The antibody Fv in this design covers a mixed surface on a DUF3892 domain-containing protein from a Betaproteobacteria bacterium. It lies across several strands, their neighbouring loops and a short helix, where hydrophobic side chains sit among charged and polar ones.

Target sequence: MSARRIKAVRTRRLKGNEEVTHLGEGPGSGYRWLSVREVIRAIEAGERFYIEAGSESLLLSVQKASDGRKSLAVGFEPSAELLLTLPRDPG

Starting Fv: VH: EVQLVESGGGLVQPGGSLRLSCAASGFTKGVSFFHWVRQSPGKGLEWVARILLLTGSTRYADSVKGRFTISADTSKNTAYLQMNSLRAEDTAIYYCSRVDLSFLYIRGYWGQGTLVTVSS VL: DIQMTQSPILLSASVGDRVTITCRASQDIIIFLAWYQQRTNGSPRLLIYSASTLYSGVPSRFSGSRSGTDFTLTISSLQPEDEADYYCQQRNSYPLTFGAGTKVEIK

In silico complex, binder last:
Amino acid sequence: MSARRIKAVRTRRLKGNEEVTHLGEGPGSGYRWLSVREVIRAIEAGERFYIEAGSESLLLSVQKASDGRKSLAVGFEPSAELLLTLPRDPG
Amino acid sequence: EVQLVESGGGLVQPGGSLRLSCAASGFTKGVSFFHWVRQSPGKGLEWVARILLLTGSTRYADSVKGRFTISADTSKNTAYLQMNSLRAEDTAIYYCSRVDLSFLYIRGYWGQGTLVTVSS
Amino acid sequence: DIQMTQSPILLSASVGDRVTITCRASQDIIIFLAWYQQRTNGSPRLLIYSASTLYSGVPSRFSGSRSGTDFTLTISSLQPEDEADYYCQQRNSYPLTFGAGTKVEIK
Repeated sequence: MSARRIKAVRTRRLKGNEEVTHLGEGPGSGYRWLSVREVIRAIEAGERFYIEAGSESLLLSVQKASDGRKSLAVGFEPSAELLLTLPRDPG
Repeated sequence: EVQLVESGGGLVQPGGSLRLSCAASGFTKGVSFFHWVRQSPGKGLEWVARILLLTGSTRYADSVKGRFTISADTSKNTAYLQMNSLRAEDTAIYYCSRVDLSFLYIRGYWGQGTLVTVSS
Repeated sequence: DIQMTQSPILLSASVGDRVTITCRASQDIIIFLAWYQQRTNGSPRLLIYSASTLYSGVPSRFSGSRSGTDFTLTISSLQPEDEADYYCQQRNSYPLTFGAGTKVEIK
């Protein structure tokens, strides 16, 4: 199966916490950057995304709360912490 | 196939210190979390602390912040819990638990536990 | 902190019975709920993660389900070796809180 590797993230600071806003296949403007919402929609449309962390490829998935709110999960972990192991877009 | 063995428990007076170890045997790979969880008759199971091996990032329960420190030595495949300023309410069996992430699933492991008794 | 309200505290049943244990989360935890078994003098053992995913090596008579913030562990046909304490744990946000436990006894 083909899957798209996410290699970098863009973040913002919210209430003292770093939050992922965009996922990119590489740093800089030469790569496609997708918002979290766009990645969620792409996964729901059948595309697969993963990151590399340590010695593992970890699949991204969409989780839905009981109120309908959607978020990304990585490797069965609900937090964005593992996405934060990726390089930041230097800008 | 990972086995976890805790050690370092014992009897200690209030205000004392202990250092617990959790040695993992077998081959371990990937993205791993070590957790300490304690169990007492009055409080049941209580999550205590966690370290993400990849980054060294730690989290603690409020009841132990400032007194306990979780750490790991990846070369020895071992996690530690340094417990200072111990109180009677810290009396419990302390379990080490490890979660390893994989592409399609997780692996979860628990040790046998080590007893910590804090008593005058 | 997210409170996990587990019921019943004690459940007495016969071999072959269908057994249901519930946990309610005080806040939305999505699917990040684990179930553990602990036999007398034993360590906890993972049964179910992500609310309904059966852990490798766990018998298929165990299953988990979710309805909103209510989570259910079901043993479809109780066996003698299932006599144990059962705990839920939310893994959505720190601290990773447990339910108070359910003791399952064989009549």

Nothing here is measured: the structures are computed, and every effect on binding is a judgement drawn from a structure prediction model's rating of the interface. Numbering runs sequentially along each chain. Binder residues carry VH or VL, and unlabelled residues belong to the target. Each mutant is compared with the template, the best design so far.

## Mutant 1: VH 54 and VL 32

Asparagine goes in place of VH Leu54, which rests on Ala53 and Thr85, and methionine in place of VL Phe32, which meets Gln63 and Pro78. The pair is predicted to be severely damaging. The model cannot place the mutant reliably, so contacts offer no explanation.

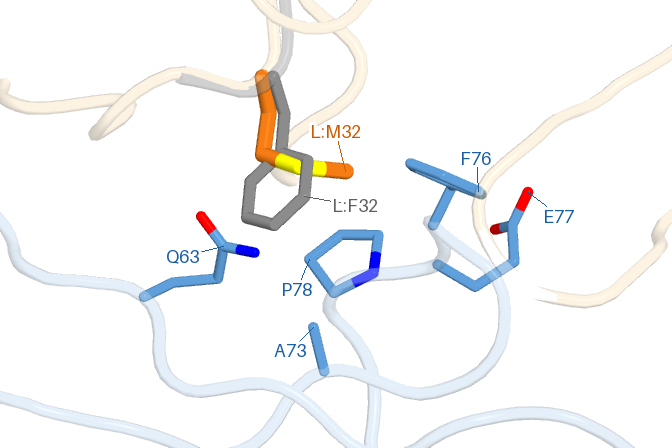
Methionine in place of VL Phe32, overlaid on the template's pose near Gln63 and Pro78, with the old side chain gray, the new one orange and the target blue. Throughout, dashed lines are the polar contacts of just the one model drawn; the text follows the consensus of the predictions, so the two can differ.

## Mutant 2: VL 32

This mutant has only arginine in place of VL Phe32, the ring against Gln63 and Pro78. It is more likely to bind, by the model, and becomes the template. Arginine keeps touching Gln63 and hydrogen bonds to Ser61, suggesting that this polar strand suits a long hydrogen-bond donor. Elsewhere, VH Arg50 gains a salt bridge to Glu77, and VL Asp28 leaves the like-charged Asp67.

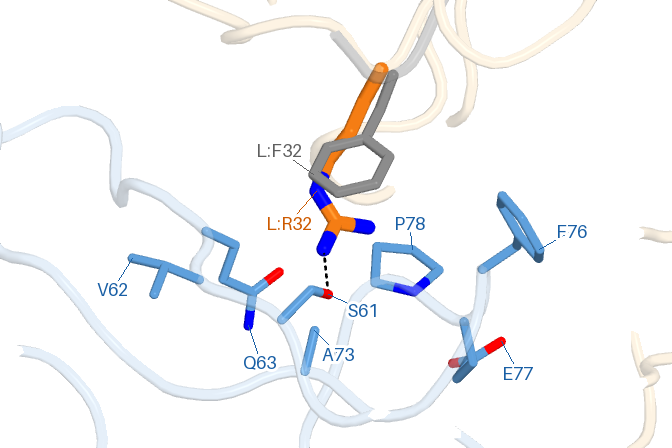
Arginine in place of VL Phe32 near Ser61 and Gln63, with the old binder overlaid on the new pose.

## Mutant 3: VH 54 and VL 28

Valine comes in place of VH Leu54, now against Ala53 and Gly54, and tyrosine in place of VL Asp28, which forms a salt bridge with Lys64. By the model, binding becomes far less likely. Valine only grazes Leu82 and Thr85, while tyrosine touches Lys64 without pairing with its charge. Lost reach, lost charge or both may be responsible.

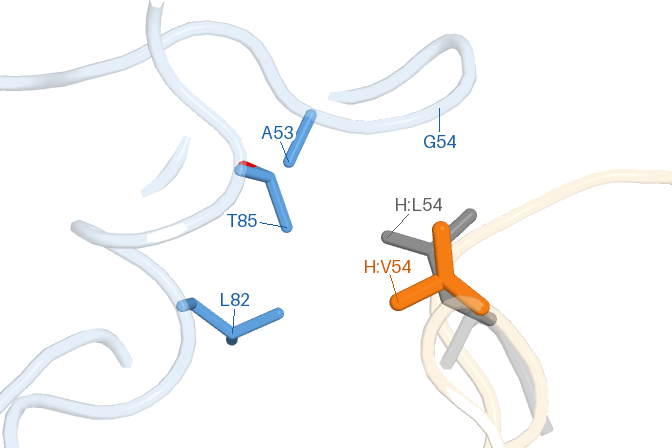
Valine in place of VH Leu54, with Ala53, Gly54, Leu82 and Thr85.

## Mutant 4: VH 104

Here glutamine stands in place of VH Leu104, which brushes Arg48, Leu59 and Phe76. The substitution is predicted to be tolerated, and the template stays. Glutamine is just as loosely engaged, near Met1 and Phe76, so this position probably contributes little.

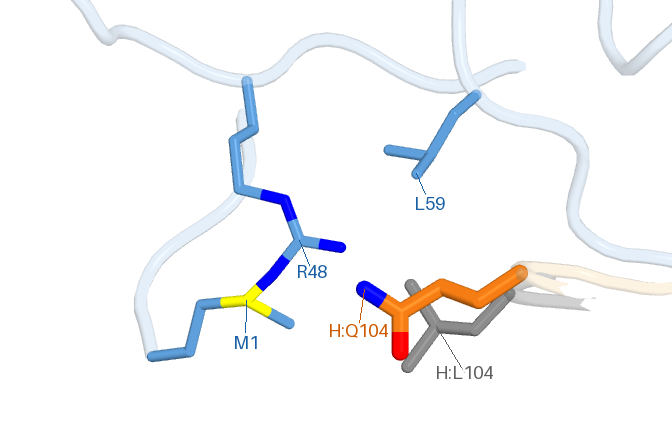
Glutamine in place of VH Leu104, with Met1, Arg48 and Leu59.

## Mutant 5: VH 55 and VL 92

Isoleucine goes in place of VH Thr55, which skims Thr85, and histidine in place of VL Asn92, which hydrogen bonds to the Lys64 backbone. The combination is predicted to be advantageous, and both substitutions enter the template. Isoleucine settles against Leu84 and Thr85, while histidine lies against Gln63 and bonds to it through its own backbone. Fuller packing at either site may explain the gain, which comes despite losing the VL Asp28 salt bridge.

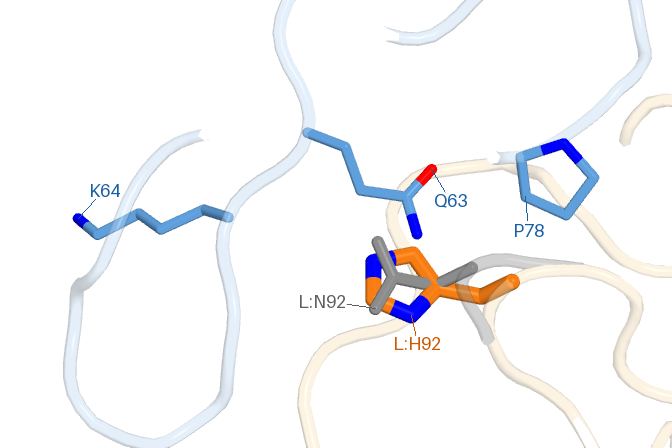
Histidine in place of VL Asn92, with Gln63, Lys64 and Pro78.

## Mutant 6: VH 52 and VL 30

This mutant carries serine in place of VH Leu52, which leans on Leu82, and glutamine in place of VL Ile30, which hardly reaches Val62. Binding is more likely, by the model, so both are carried forward. Glutamine hydrogen bonds to the backbone of Val62 and Lys64, which isoleucine's side chain cannot do. Serine mostly withdraws from Leu82, and VH Phe33 takes up that contact. The new bonds are a plausible cause, though neither substitution is tested alone.

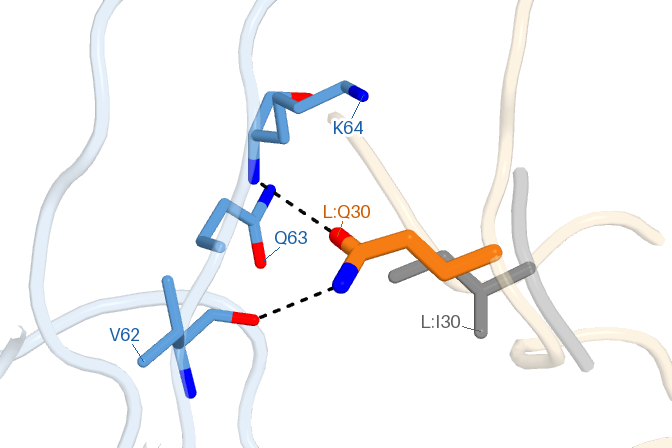
Glutamine in place of VL Ile30, with Val62, Gln63 and Lys64.

## Mutant 7: VH 55 and VH 103

Asparagine comes in place of VH Ile55, now beside Glu81, and serine in place of VH Phe103, which covers Ser57 and Leu59 and bonds backbone to backbone with Ser57. Together they are predicted to be highly damaging. No dependable pose emerges, so the loss of hydrophobic bulk is only a possible reason.

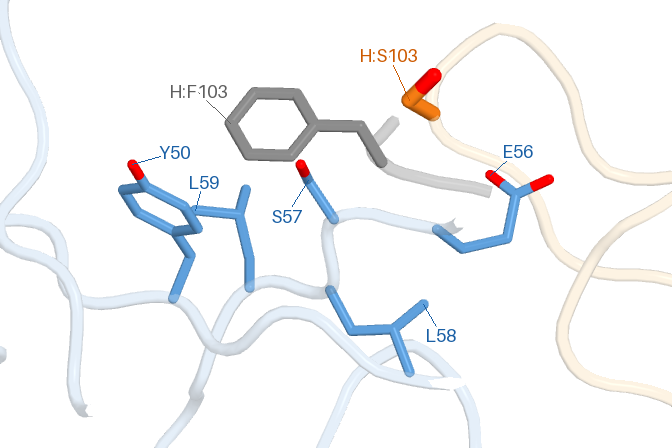
Serine in place of VH Phe103, overlaid on the template's pose near Ser57 and Leu59.

## Mutant 8: VH 108

Asparagine stands in place of VH Gly108, which has no lasting contact with the target. The mutant is about as likely to bind, by the model, and is not kept. Asparagine also stays clear of the target, which probably explains the indifference.

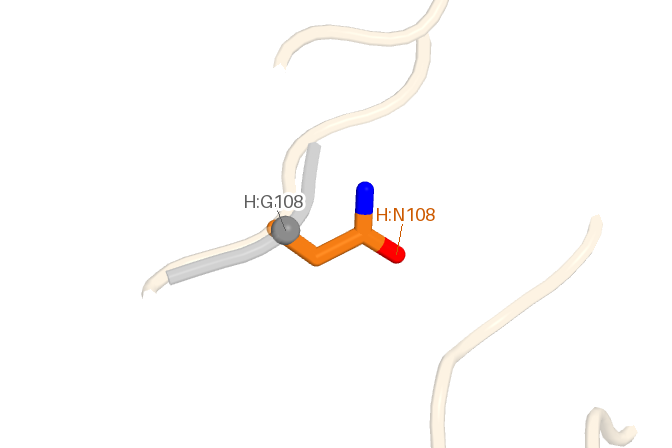
Asparagine in place of VH Gly108, with no target residue close enough to draw.

## Mutant 9: VH 52 and VH 105

Glycine goes in place of VH Ser52, which grazes Leu82, and phenylalanine in place of VH Tyr105, which grazes Phe76. Both together are predicted to be tolerated, leaving the template unchanged. Glycine loses touch with the target, and phenylalanine keeps the faint contact. Neither hydroxyl seems important.

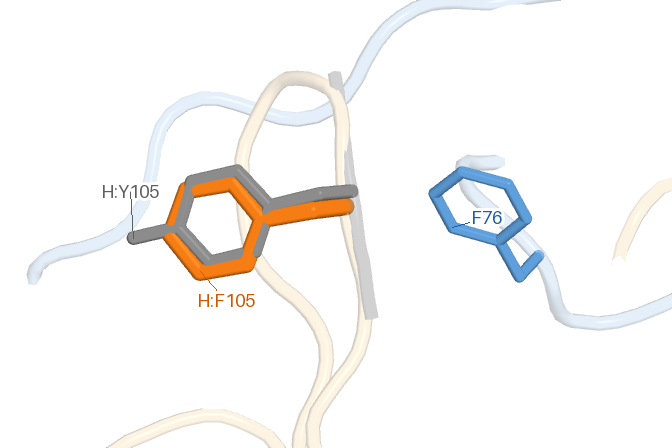
Phenylalanine in place of VH Tyr105, with Phe76.

## Mutant 10: VH 31 and VH 101

Tryptophan comes in place of VH Val31, which nestles among Ala53, Glu56, Leu58 and Leu82. Valine comes in place of VH Leu101, which lightly touches Leu58, Phe76 and their neighbours. This mutant is much less likely to bind, by the model, which finds no convincing pose. Tryptophan may overfill the space valine occupied, though the other substitution could contribute.

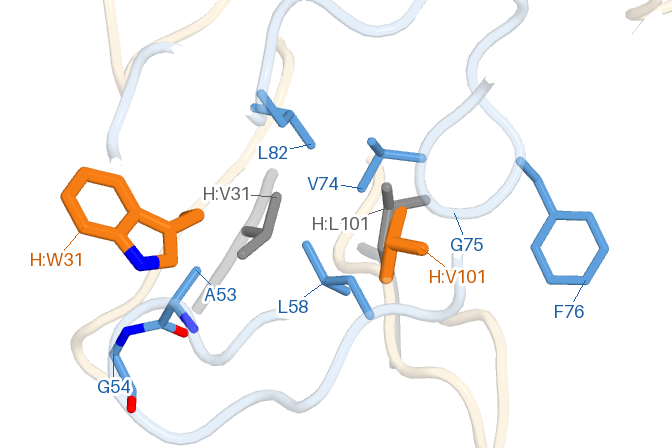
Tryptophan in place of VH Val31 and valine in place of VH Leu101, with Ala53, Leu58, Phe76 and Leu82.

## Mutant 11: VL 91 and VL 94

This mutant has lysine in place of VL Arg91, which skims Pro78, and serine in place of VL Tyr94, which lies on Glu77 and Pro78 and hydrogen bonds to Glu77. The effect is predicted to be strongly damaging. Lysine keeps the light contact, but serine falls short of the target, making the lost tyrosine the likelier cause.

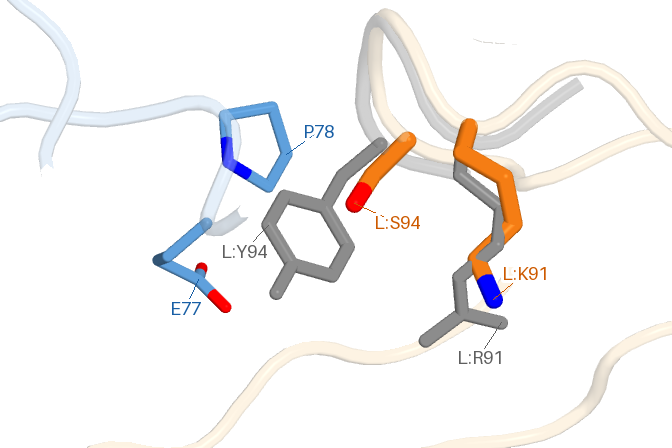
Serine in place of VL Tyr94 and lysine in place of VL Arg91, with Glu77 and Pro78.

## Mutant 12: VH 52 and VL 92

Methionine goes in place of VH Ser52, at the fringe of Leu82, and tyrosine in place of VL His92, which engages Gln63 and the Lys64 backbone. The model finds binding about as likely, so the template holds. Tyrosine reproduces histidine's contacts. Methionine reaches Glu81 and Leu82, but VH Ile55 and VH Phe33 lose their contacts there, so the changes may cancel.

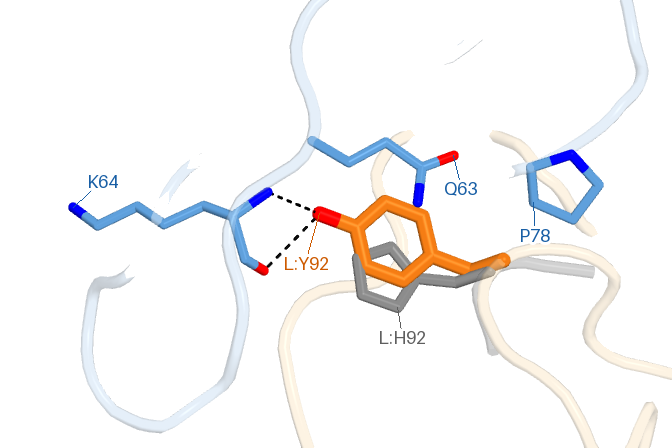
Tyrosine in place of VL His92, with Gln63, Lys64 and Pro78.

## Mutant 13: VH 101 and VL 32

Isoleucine stands in place of the loosely engaged VH Leu101, near Phe76, and lysine in place of VL Arg32, which bonds to Ser61, Gln63 and the Val62 backbone. The pair is predicted to be tolerated and is not adopted. Isoleucine settles on Phe76, and lysine keeps only the Gln63 bond. A long positive donor may suffice, or isoleucine may compensate.

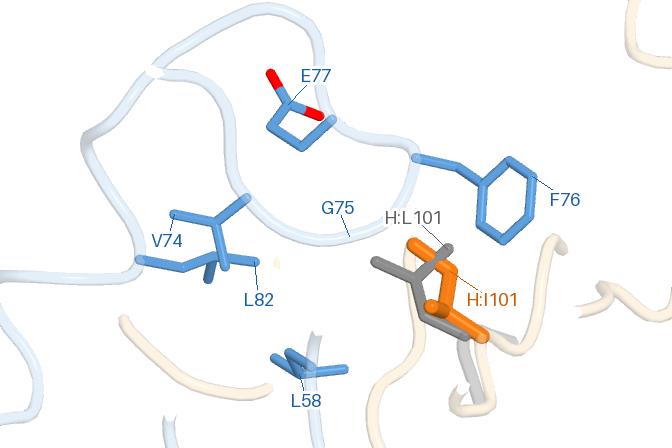
Isoleucine in place of VH Leu101, with Leu58, Val74, Phe76 and Leu82.

## Mutant 14: VH 31

Lysine comes in place of VH Val31, the residue between Ala53, Glu56, Leu58 and Leu82. This is predicted to be damaging. Lysine hydrogen bonds to Ser55 and touches Glu56 but abandons the hydrophobic residues, apparently a poor trade.

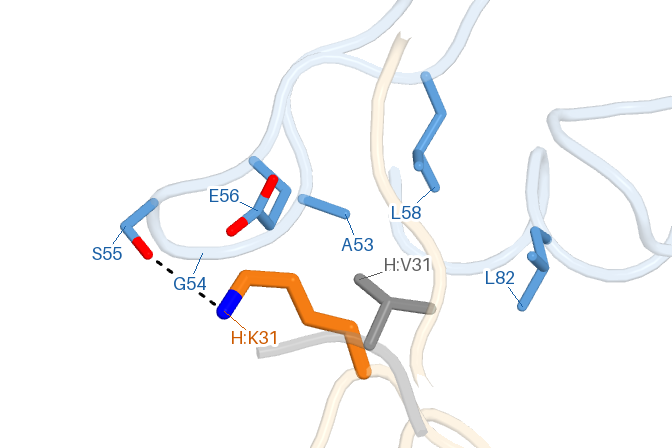
Lysine in place of VH Val31, with Ser55, Glu56, Leu58 and Leu82.

## Mutant 15: VH 31 and VL 93

Tyrosine goes in place of both VH Val31, in its hollow by Leu58 and Leu82, and VL Ser93, which brushes Gln63. By the model, the mutant is far less likely to bind. Yet VH Tyr31 keeps valine's partners and bonds to the Ala53 backbone, while VL Tyr93 spreads from Gln63 to Ala65. VH Leu54, VL Gln30 and VL Arg32 each lose ground, so the rings may displace their neighbours, but the contacts do not fully explain the drop.

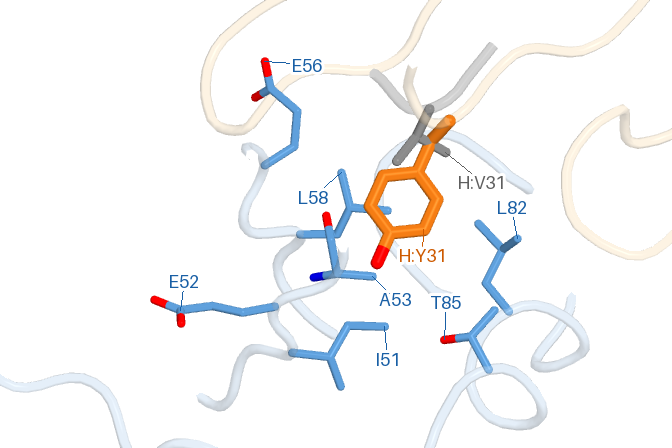
Tyrosine in place of VH Val31, with Ala53, Glu56, Leu58 and Leu82.

## Mutant 16: VH 33 and VL 30

This mutant carries tyrosine in place of VH Phe33, which touches Glu77 and Leu82, and threonine in place of VL Gln30, which bonds to the Val62 and Lys64 backbone. The combination is predicted to be damaging. Tyrosine bonds to Glu81 but leaves Leu82, and the salt bridge from VH Arg59 to Glu81 disappears. Threonine seems too short to reach the strand. Either substitution could be responsible.

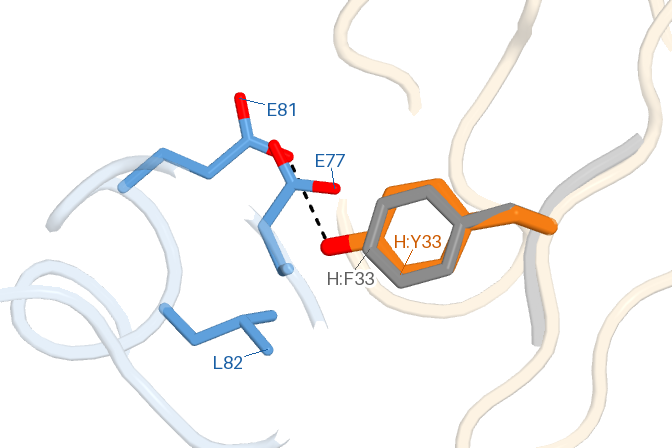
Tyrosine in place of VH Phe33, with Glu77, Glu81 and Leu82.

## Mutant 17: VH 31

Glutamate stands in place of VH Val31, which contacts Ala53, Glu56, Leu58 and Leu82. Binding becomes much less likely, by the model. Glutamate gives up that packing and sits near the like-charged Glu56. Repulsion may be why it fares worse than lysine.

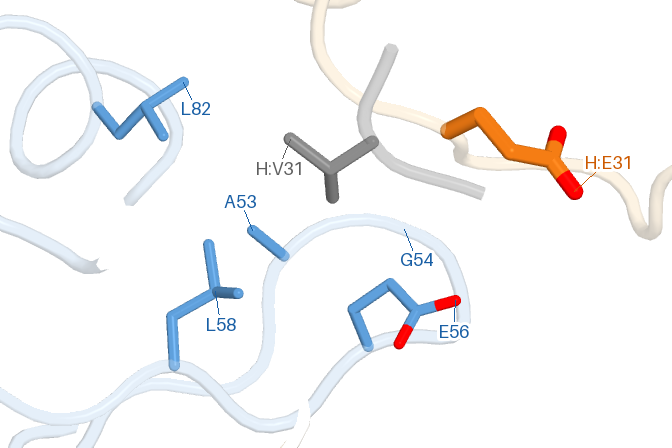
Glutamate in place of VH Val31, with Ala53, Glu56, Leu58 and Leu82.

## Mutant 18: VL 30 and VL 32

Leucine comes in place of VL Gln30 and tryptophan in place of VL Arg32, which between them hydrogen bond along the strand from Ser61 to Lys64. The pair is predicted to be damaging. Leucine only skims Val62, and tryptophan turns to Phe76. Hydrophobic contact seems a poor replacement for those bonds.

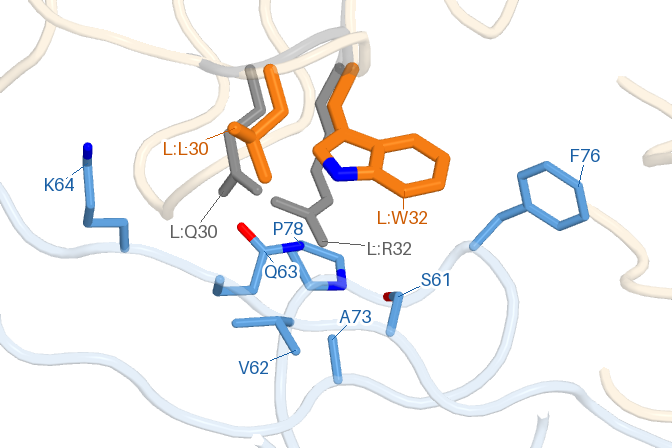
Tryptophan in place of VL Arg32 and leucine in place of VL Gln30, with Ser61, Val62, Gln63, Lys64 and Phe76.

## What this target wants

The best design is mutant 6, which has a confidently modelled interface and is far more likely to bind than the starting Fv, by the model. Its new residues are VH Ser52, VH Ile55, VL Gln30, VL Arg32 and VL His92.

Final Fv: VH: EVQLVESGGGLVQPGGSLRLSCAASGFTKGVSFFHWVRQSPGKGLEWVARISLLIGSTRYADSVKGRFTISADTSKNTAYLQMNSLRAEDTAIYYCSRVDLSFLYIRGYWGQGTLVTVSS VL: DIQMTQSPILLSASVGDRVTITCRASQDIQIRLAWYQQRTNGSPRLLIYSASTLYSGVPSRFSGSRSGTDFTLTISSLQPEDEADYYCQQRHSYPLTFGAGTKVEIK

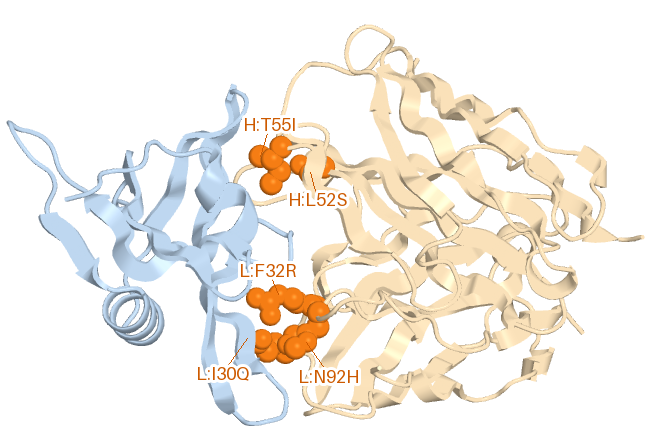
The whole final complex, with the target pale blue, the binder pale orange and side chains that differ from the start as orange spheres.

Along the strand from Ser61 to Lys64, the predictions favor long hydrogen-bond donors: glutamine at VL 30 and arginine, or possibly lysine, at VL 32. Histidine or tyrosine fits at VL 92.

By Ala53, Leu58 and Leu82, they favor a small hydrophobic residue at VH 31, with leucine nearby at VH 54. They also support keeping VH Phe33, VH Ile55, VH Phe103 and VL Tyr94, though these and VH Leu54 are only replaced in paired substitutions. The acidic Glu77 and Glu81 are met by VH Arg50, with VH Arg59 joining at Glu81. VH 52, 104, 105 and 108 look permissive.

The predictions argue against charge at VH 31, especially negative charge, and probably against large rings there. They also discourage shortening the side chains that carry the interface or making the strand's polar partners hydrophobic.